Substitutions in an antibody Fv against a PaaR repeat-containing protein

We begin with an antibody Fv, modelled with loops from both of its chains resting against the strands and loops of our target, a PaaR repeat-containing protein from Pseudomonadota. All the structures and binding effects here are computed predictions; none has been measured.

The target: MPAVTLKGHMGSGHGCWPPRPNVEGESRFTVRGIPVHCQGHAWGAHTCPSIPETHASILAAGAPRFTVAGRQIGRIGDPVACGSTVAQGETRFTVGG

The starting design: VH: QVQLQESGPGLVKPSETLSLTCTVSGFLDEDYDDHWVRQAPGKGLEWLGVINYKGKTRYNTPFTSRLTISVDTSKNQFSLKLSSVTAADTAVYYCARFYLDAFDHWGQGTLVTVSS VL: EIVLTQSPDFQSVTPKEKVTITCRASQSVRFNLHWYQQKPDQSPKLLIKHAFLLHSGIPSRFSGSGSGTDFTLTINSLEAEDAATYYCQQDKNYPRTFGQGTKLEIK

Here is the predicted structure of the unmutated complex.
């Protein structure tokens, strides 16, 4: 089962856009005092230096059957709308499909 | 808080150059791309091109030979020039700002008519 | 270039009914599909970004769904002020492209 991802955790990057953290979580649900990151929550800007082009994004999908405040909880491997995937999570907390 | 305003002549003669300026309240910075979009009367939206904070441009394929987009950061303005216009270039021209993930701010639009 | 095809082109609708508008992309845009509303003589207004995320200040009767190539804008319980033209737009690739528009009128 994939680990739950938290606010500030890293994505994989995509193409020439490097890894960067998400910037939003659900403050009502924390792990070690850190909000969990959920569907629709924001990812920071990242820049492909060769173009150049900068964009931000959002978590596109999380665990289909586990919601936090009406949003699917984010996990390692879940898609970011820009083409990144979630790459960091809290290994003590895992959620299945 | 961010506002965009198009300005320029509303009437342009065929074969001449259409020239518009978008004035941005606030500031050009690296988190924004600034675009031109047009809409012919009764028709849909057509993306023309973009300029980023470093002055790099991309143009829609039909316009690559006729379109120039530029920025003047000292005036918080970006501009469009479309050369060799015809009646088919008659449209409402919008400037629009793409903030991170969508076109969230649009100018009011300005009608440019190409007519003798 | 990614072509976006909306359906229907035009619909005459009764208030309080549910309205569905579709947008089909010629290739996958993942979730990089946005919806705009344009009323006569006005600039477009952002409704939904990333296929499903309702923009701030937009009434909850609007919703979006889909990913990849097939997307839907839904208006639950249509209001009279929702008479407008609706456009989908993709930002997966350059050139940025719009659907041809769907005009809603009140019966």
């Amino acid at each position: 089962m994939p680990a739950v991802t938290l606010k500030g955790h890293m994505g994989s990057g995509h193409g020439c856009w490097p890894p960067r953290p998400n910037v939003e979580g659900e403050s009502r649900f924390t792990v070690r005092g850190i909000p969990v990151h959920c569907q629709g929550h924001a990812w920071g800007a990242h820049t492909c230096p060769s173009i150049p082009e900068t964009h931000a994004s959002i978590l596109a999908a999380g665990a289909p059957r586990f919601t936090v405040a009406g949003r699917q909880i984010g996990r390692i491997g879940d898609p970011v709308a820009c083409g990144s995937t979630v790459a960091q999570g809290e290994t003590r907390f895992t959620v299945g499909g | 808080q961010v506002q965009l305003q198009e300005s320029g002549p509303g009437l342009v003669k065929p074969s001449e150059t259409l020239s518009l300026t978008c004035t941005v309240s606030g500031f050009l910075d690296e988190d924004y791309d600034d675009h031109w979009v047009r809409q012919a009367p009764g028709k849909g939206l057509e993306w023309l091109g973009v300029i980023n904070y470093k002055g790099k441009t991309r143009y829609n394929t039909p316009f690559t030979s006729r379109l120039t987009i530029s920025v003047d950061t000292s005036k918080n303005q970006f501009s469009l020039k479309l050369s060799s216009v015809t009646a088919a270039d008659t449209a409402v021209y919008y400037c629009a700002r793409f903030y991170l993930d969508a076109f969230d701010h649009w100018g009011q639009g300005t009608l440019v008519t190409v007519s003798s | 270039e990614i072509v976006l095809t909306q359906s229907p082109d035009f619909q005459s609708v009764t208030p309080k009914e549910k309205v569905t508008i579709t947008c089909r992309a010629s290739q996958s845009v993942r979730f990089n599909l946005h919806w705009y509303q344009q009323k006569p003589d006005q600039s477009p207004k952002l409704l939904i970004k990333h296929a499903f995320l309702l923009h701030s200040g937009i009434p909850s009767r609007f919703s979006g769904s889909g990913s990849g190539t097939d997307f839907t804008l839904t208006i639950n319980s249509l209001e009279a002020e929702d008479a407008a033209t609706y456009y989908c737009q993709q930002d997966k690739n350059y050139p940025r492209t719009f659907g041809q528009g769907t005009k809603l009128e009140i019966k």

Binder residues carry H: for the heavy chain or L: for the light, and target residues have no prefix. Numbering runs sequentially along each chain, with no antibody scheme.

On the heavy side, H:N52 and H:K56 meet P52, and H:L100 pairs its backbone with A56. On the light side, L:F31, L:H50 and L:F52 cover a patch around I58, A60 and A81, while L:R30 reaches C82. The target's E53 has L:Y94 against it, a salt bridge to L:R96, and the like charge of H:D33 nearby. Each mutant is made from, and compared with, the best design so far, which we call the template.

1. We start with H:N52->M, and predicted engagement of the target wanes. The asparagine, in CDR-H2, hydrogen-bonds to the backbone of P52. Methionine cannot donate that bond, which may be the cause, although the mutant has no reliable pose for us to inspect.

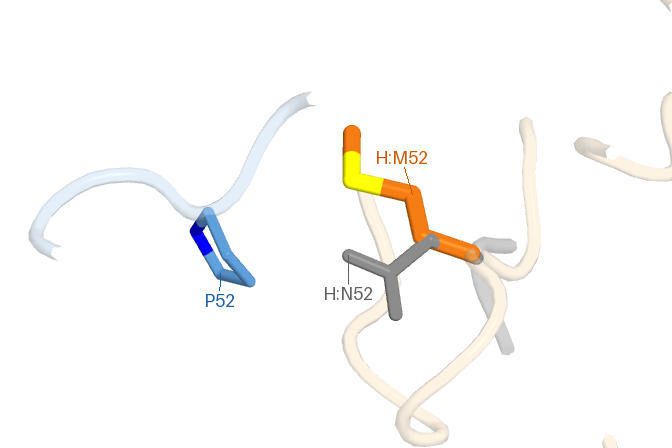
H:N52->M beside P52, with the old side chain in gray, the new one in orange and the target in blue. Only one of the repeated predictions is pictured each time, with dashes for its possible hydrogen bonds; only those that persist from model to model count as bonds in the text.

2. L:R30->N, in CDR-L1, leaves predicted binding about the same. The arginine's hydrogen bond to the C82 backbone goes, the asparagine finds no lasting partner, and L:F52 loses touch with A60. So that bond seems dispensable, but with nothing gained, the template keeps arginine.

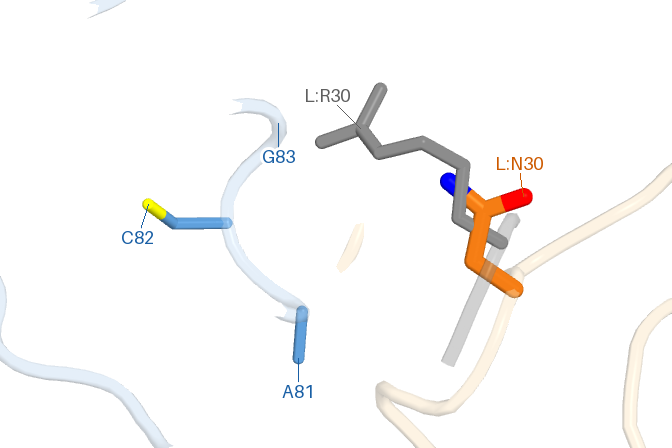
L:R30->N with the target's A81, C82 and G83.

3. With L:R30->W, the modelled interaction suffers. The bond to C82 gives way to a complex that cannot be placed with confidence. Since asparagine loses that bond at no evident cost, the likelier problem is tryptophan's bulky, rigid ring.

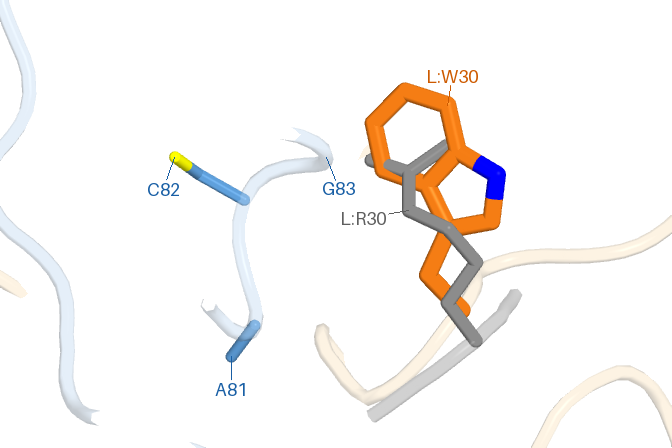
L:R30->W with the target's A81, C82 and G83.

4. Next comes L:N32->F, and computed engagement falls off. This CDR-L1 asparagine only grazes A81 and C82. There may be too little room for a phenyl ring, but the mutant's pose is uncertain, and such faint contacts do not settle the matter.

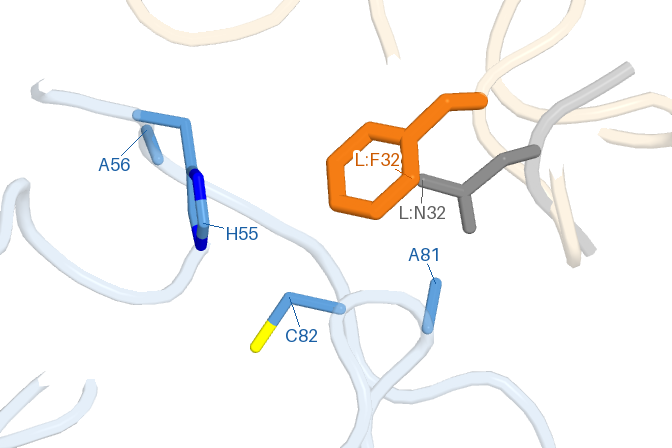
L:N32->F among the target's H55, A56, A81 and C82.

5. L:R96->N makes predicted binding weaker. In the template, this CDR-L3 arginine forms the salt bridge with E53. We get no dependable pose for the mutant, but asparagine is short and neutral, so it plausibly leaves that acid without a nearby countercharge.

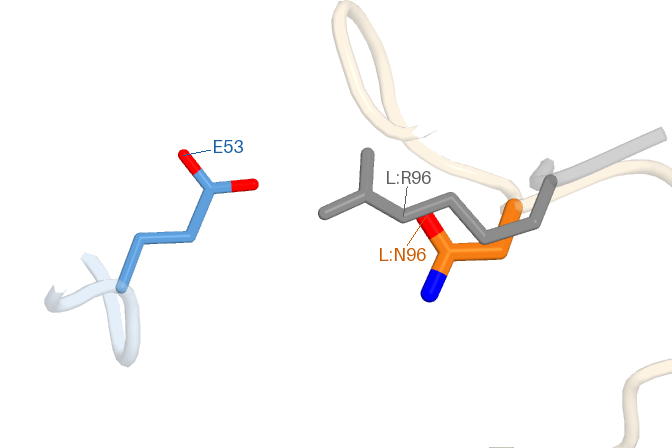
L:R96->N and the target's E53.

6. Now we take H:K56->S, L:H50->D and L:Y94->F together, and the predicted interaction suffers. The original side chains lie against P52, against I58 and A81, and against E53, respectively; where the new ones sit is unclear. An acid facing nonpolar I58 and A81 could be costly, but we cannot separate that from shortening the lysine or removing the tyrosine's hydroxyl.

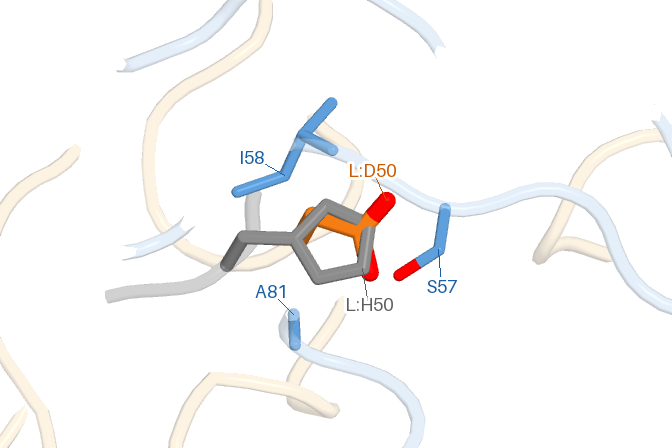
L:H50->D with the target's S57, I58 and A81.

7. With L:H50->L alone, modelled engagement wanes. The CDR-L2 histidine rests on I58 and A81, and the leucine mutant finds no convincing placement. Hydrophobicity is apparently not enough here; the ring's flat shape or its polar nitrogens may matter.

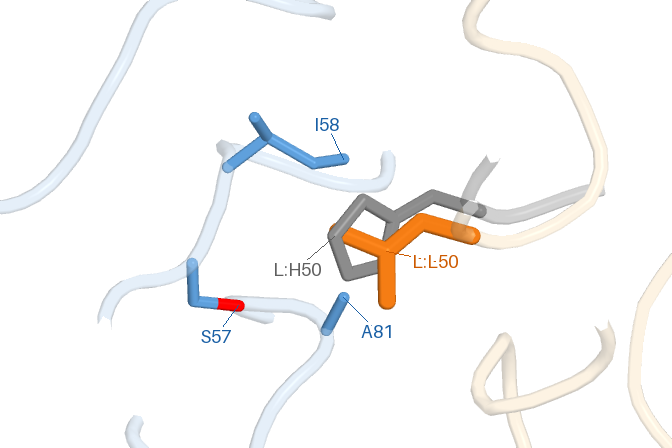
L:H50->L with the target's S57, I58 and A81.

8. L:F52->L, in the same loop, is predicted to make binding weaker. Phenylalanine spreads across Q39, G40, I58 and A60. Leucine keeps the nonpolar character but probably cannot cover so broad a surface, though its own contacts remain unresolved.

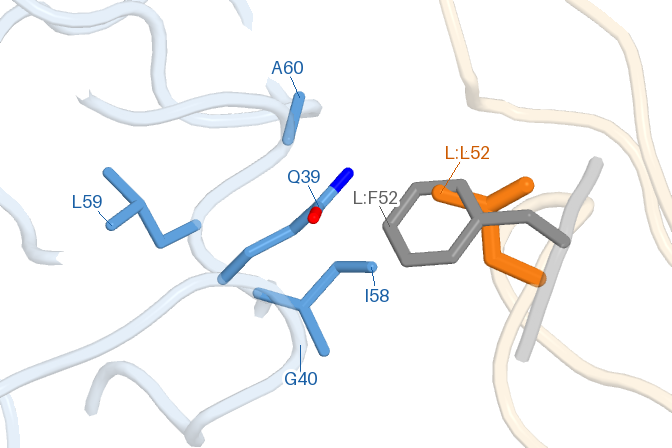
L:F52->L with the target's Q39, G40, I58 and A60.

9. When H:L100->Y, L:R30->S and L:H50->Y come together, the computed interaction suffers. These substitutions touch the CDR-H3 contact with A56, the bond to C82, and the packing against I58 and A81. Either tyrosine might crowd its site, but without a trustworthy pose or separate mutants we cannot assign the blame.

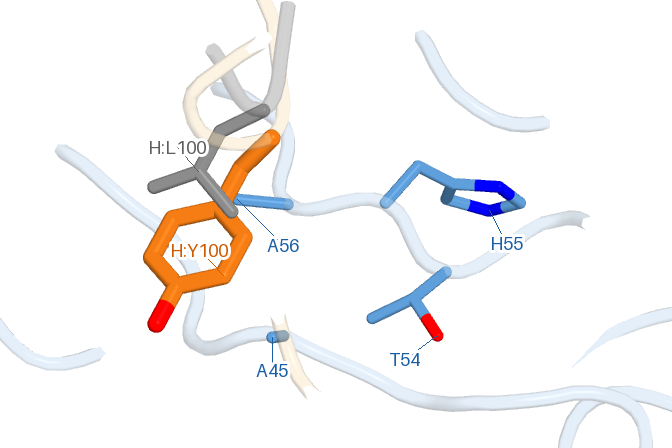
H:L100->Y with the target's A45, T54, H55 and A56.

10. Combine H:R58->K, L:R30->Y and L:L53->Q, and predicted engagement declines. In the template, H:R58 just brushes I51, L:L53 skims G40, I58 and R71, and L:R30 bonds to C82. The mutant's arrangement is uncertain. A large ring at L:30 recalls the tryptophan result, though either of the other substitutions could contribute.

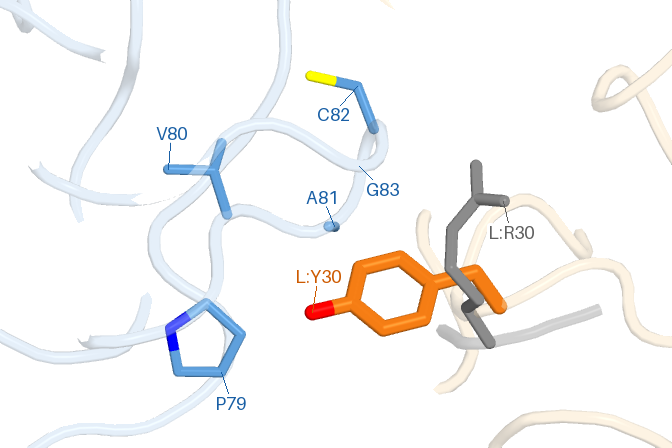
L:R30->Y along the target's stretch from P79 to G83.

11. H:D31->V makes predicted binding far stronger. The CDR-H1 aspartate has no stable contact, whereas valine settles against T54. Around it, H:Y53 gains a hydrogen bond to T54, H:R58 takes over the E53 salt bridge from L:R96, and H:D33 no longer sits close to E53. A small branched hydrocarbon suits threonine's methyl group, and removing an acid from an acidic loop may also ease the approach to E53. This mutant becomes the template.

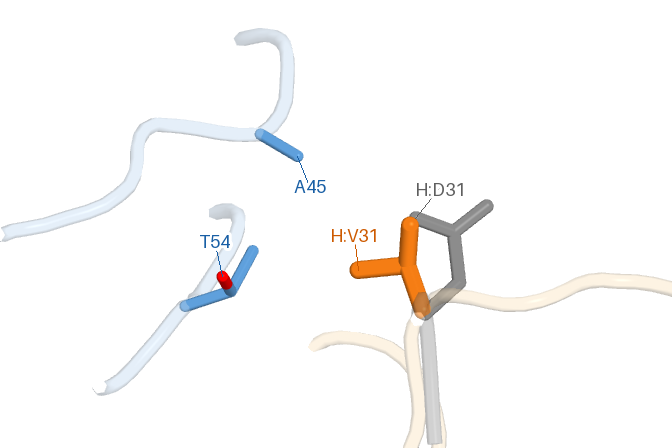
H:D31->V with the target's A45 and T54.

12. With H:R58->Y, the modelled interaction suffers badly. The arginine's salt bridge to E53 is exchanged for a ring leaning on P52, and the pose shifts. H:K56 gains contact with P52, but H:K54 loses it, and the hydrogen bonds from H:N52 to P52 and H:Y53 to T54 both go. The cost probably reflects this wider disturbance of CDR-H2, beyond the lost charge pair.

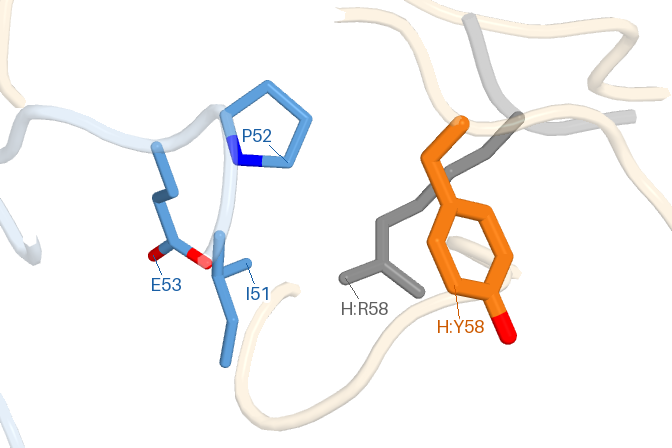
H:R58->Y with the target's I51, P52 and E53.

13. Here we have H:N52->E, H:K56->G and L:F31->Y, and computed engagement drops steeply. In the template, H:N52 bonds to the P52 backbone, H:K56 lies along I51 and bonds to its backbone, and L:F31 touches A60. No credible pose emerges for the mutant. Glutamate is a poor donor and brings negative charge toward E53, while glycine removes a whole side chain, so both are suspects, though neither is tested alone.

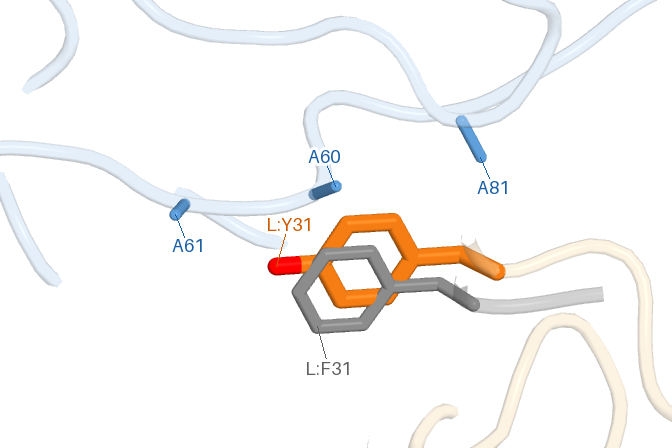
L:F31->Y with the target's A60, A61 and A81.

14. Here we have H:K56->L, H:F103->I and L:F31->Y, which together make predicted binding stronger. Leucine gives up the lysine's hydrogen bond but stays against I51, a natural hydrophobic partner. Tyrosine reaches A81 as well as A60. H:103, in CDR-H3, has no persistent target contact before or after, and H:R58 loses its salt bridge to E53. We cannot credit any one substitution, but the shared tyrosine now looks an unlikely cause of the previous drop. All three enter the template.

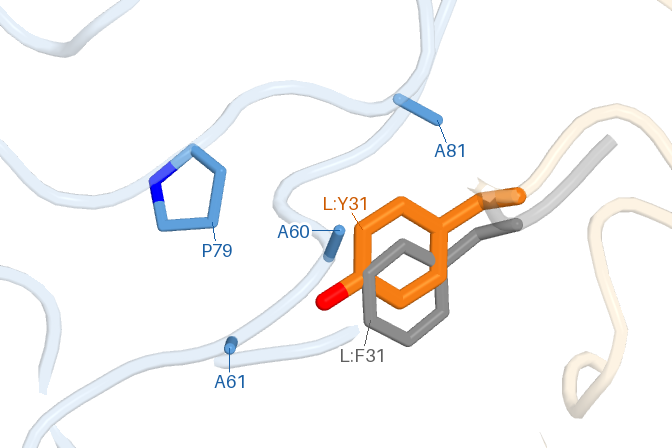
L:F31->Y with the target's A60, A61, P79 and A81.

15. With H:L100->P, the predicted interaction is essentially unaffected. Proline keeps both the packing and the backbone hydrogen bond with A56; as it has no amide hydrogen, that bond presumably uses its carbonyl. Elsewhere, H:N52 trades its hydrogen bond to P52 for simple contact, H:R58 replaces H:K54 against P52, and H:F98 meets the target's H55. The changes seem to balance, and the template keeps leucine.

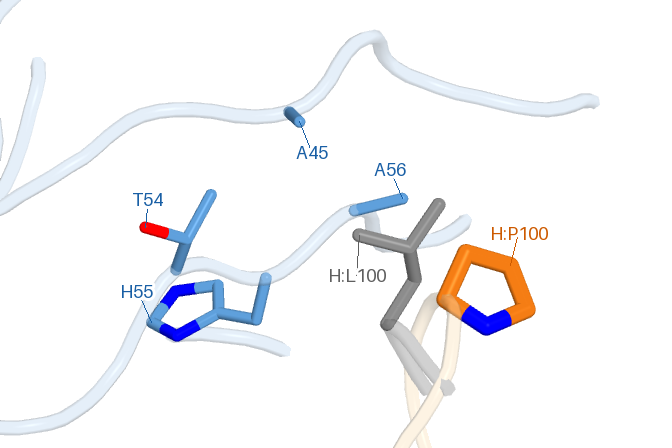
H:L100->P with the target's A45, T54, H55 and A56.

16. With L:L53->A, modelled engagement intensifies. The CDR-L2 leucine makes only glancing contact with G40 and I58, and alanine merely brushes I58. These contacts do not explain the gain; that a smaller side chain lets the loop sit more comfortably is only a guess. The substitution joins the template.

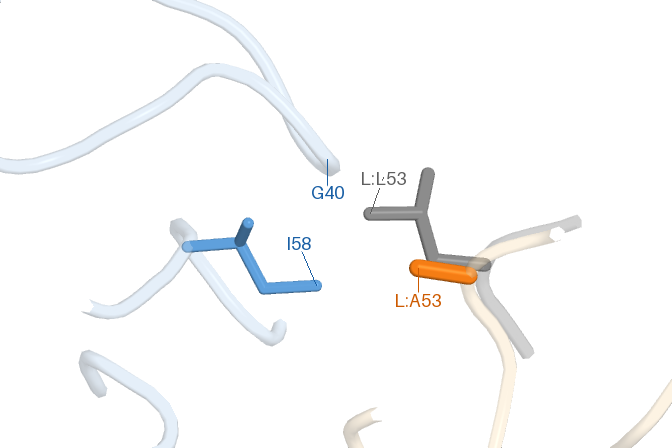
L:L53->A with the target's G40 and I58.

That gives us the best design overall, carrying H:D31->V, H:K56->L, H:F103->I, L:F31->Y and L:L53->A. It is predicted to bind far better than the starting design, with moderate confidence in its modelled interface.

The final design: VH: QVQLQESGPGLVKPSETLSLTCTVSGFLDEVYDDHWVRQAPGKGLEWLGVINYKGLTRYNTPFTSRLTISVDTSKNQFSLKLSSVTAADTAVYYCARFYLDAIDHWGQGTLVTVSS VL: EIVLTQSPDFQSVTPKEKVTITCRASQSVRYNLHWYQQKPDQSPKLLIKHAFALHSGIPSRFSGSGSGTDFTLTINSLEAEDAATYYCQQDKNYPRTFGQGTKLEIK

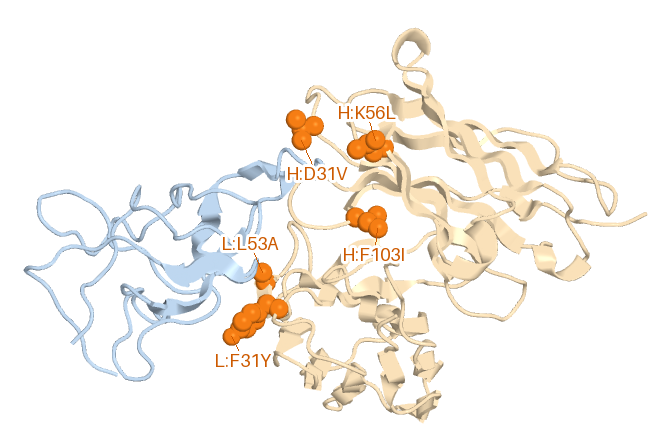
The whole final complex, with the target in pale blue, the binder in pale orange and the side chains that differ from the start as orange spheres.

So what does this target want? Along its stretch from I51 to T54, the predictions favor compact nonpolar side chains interleaved with hydrogen bonds. The clearest case is valine in place of aspartate at H:31, against T54, which also bonds to H:Y53. Asparagine at H:52 serves the P52 backbone, H:K54 lies against that proline, and leucine at H:56 fits I51, though its support comes from a combined mutant. At H:100, the backbone bond to A56 survives with either leucine or proline.

Around E53, the predictions favor keeping arginine at both L:96 and H:58, even though the salt bridge moves between models. In the final one it is back with L:R96, L:Y94 adds a hydrogen bond, and H:D33 is again close by, so that like-charge pairing remains.

On the patch around I58, A60 and A81, they favor rings: histidine at L:50, phenylalanine at L:52, and tyrosine or phenylalanine at L:31, with a small alanine alongside at L:53. And they argue against leucine in place of the L:50 or L:52 rings, methionine at H:52, and bulky aromatics at L:30, L:32 or H:58.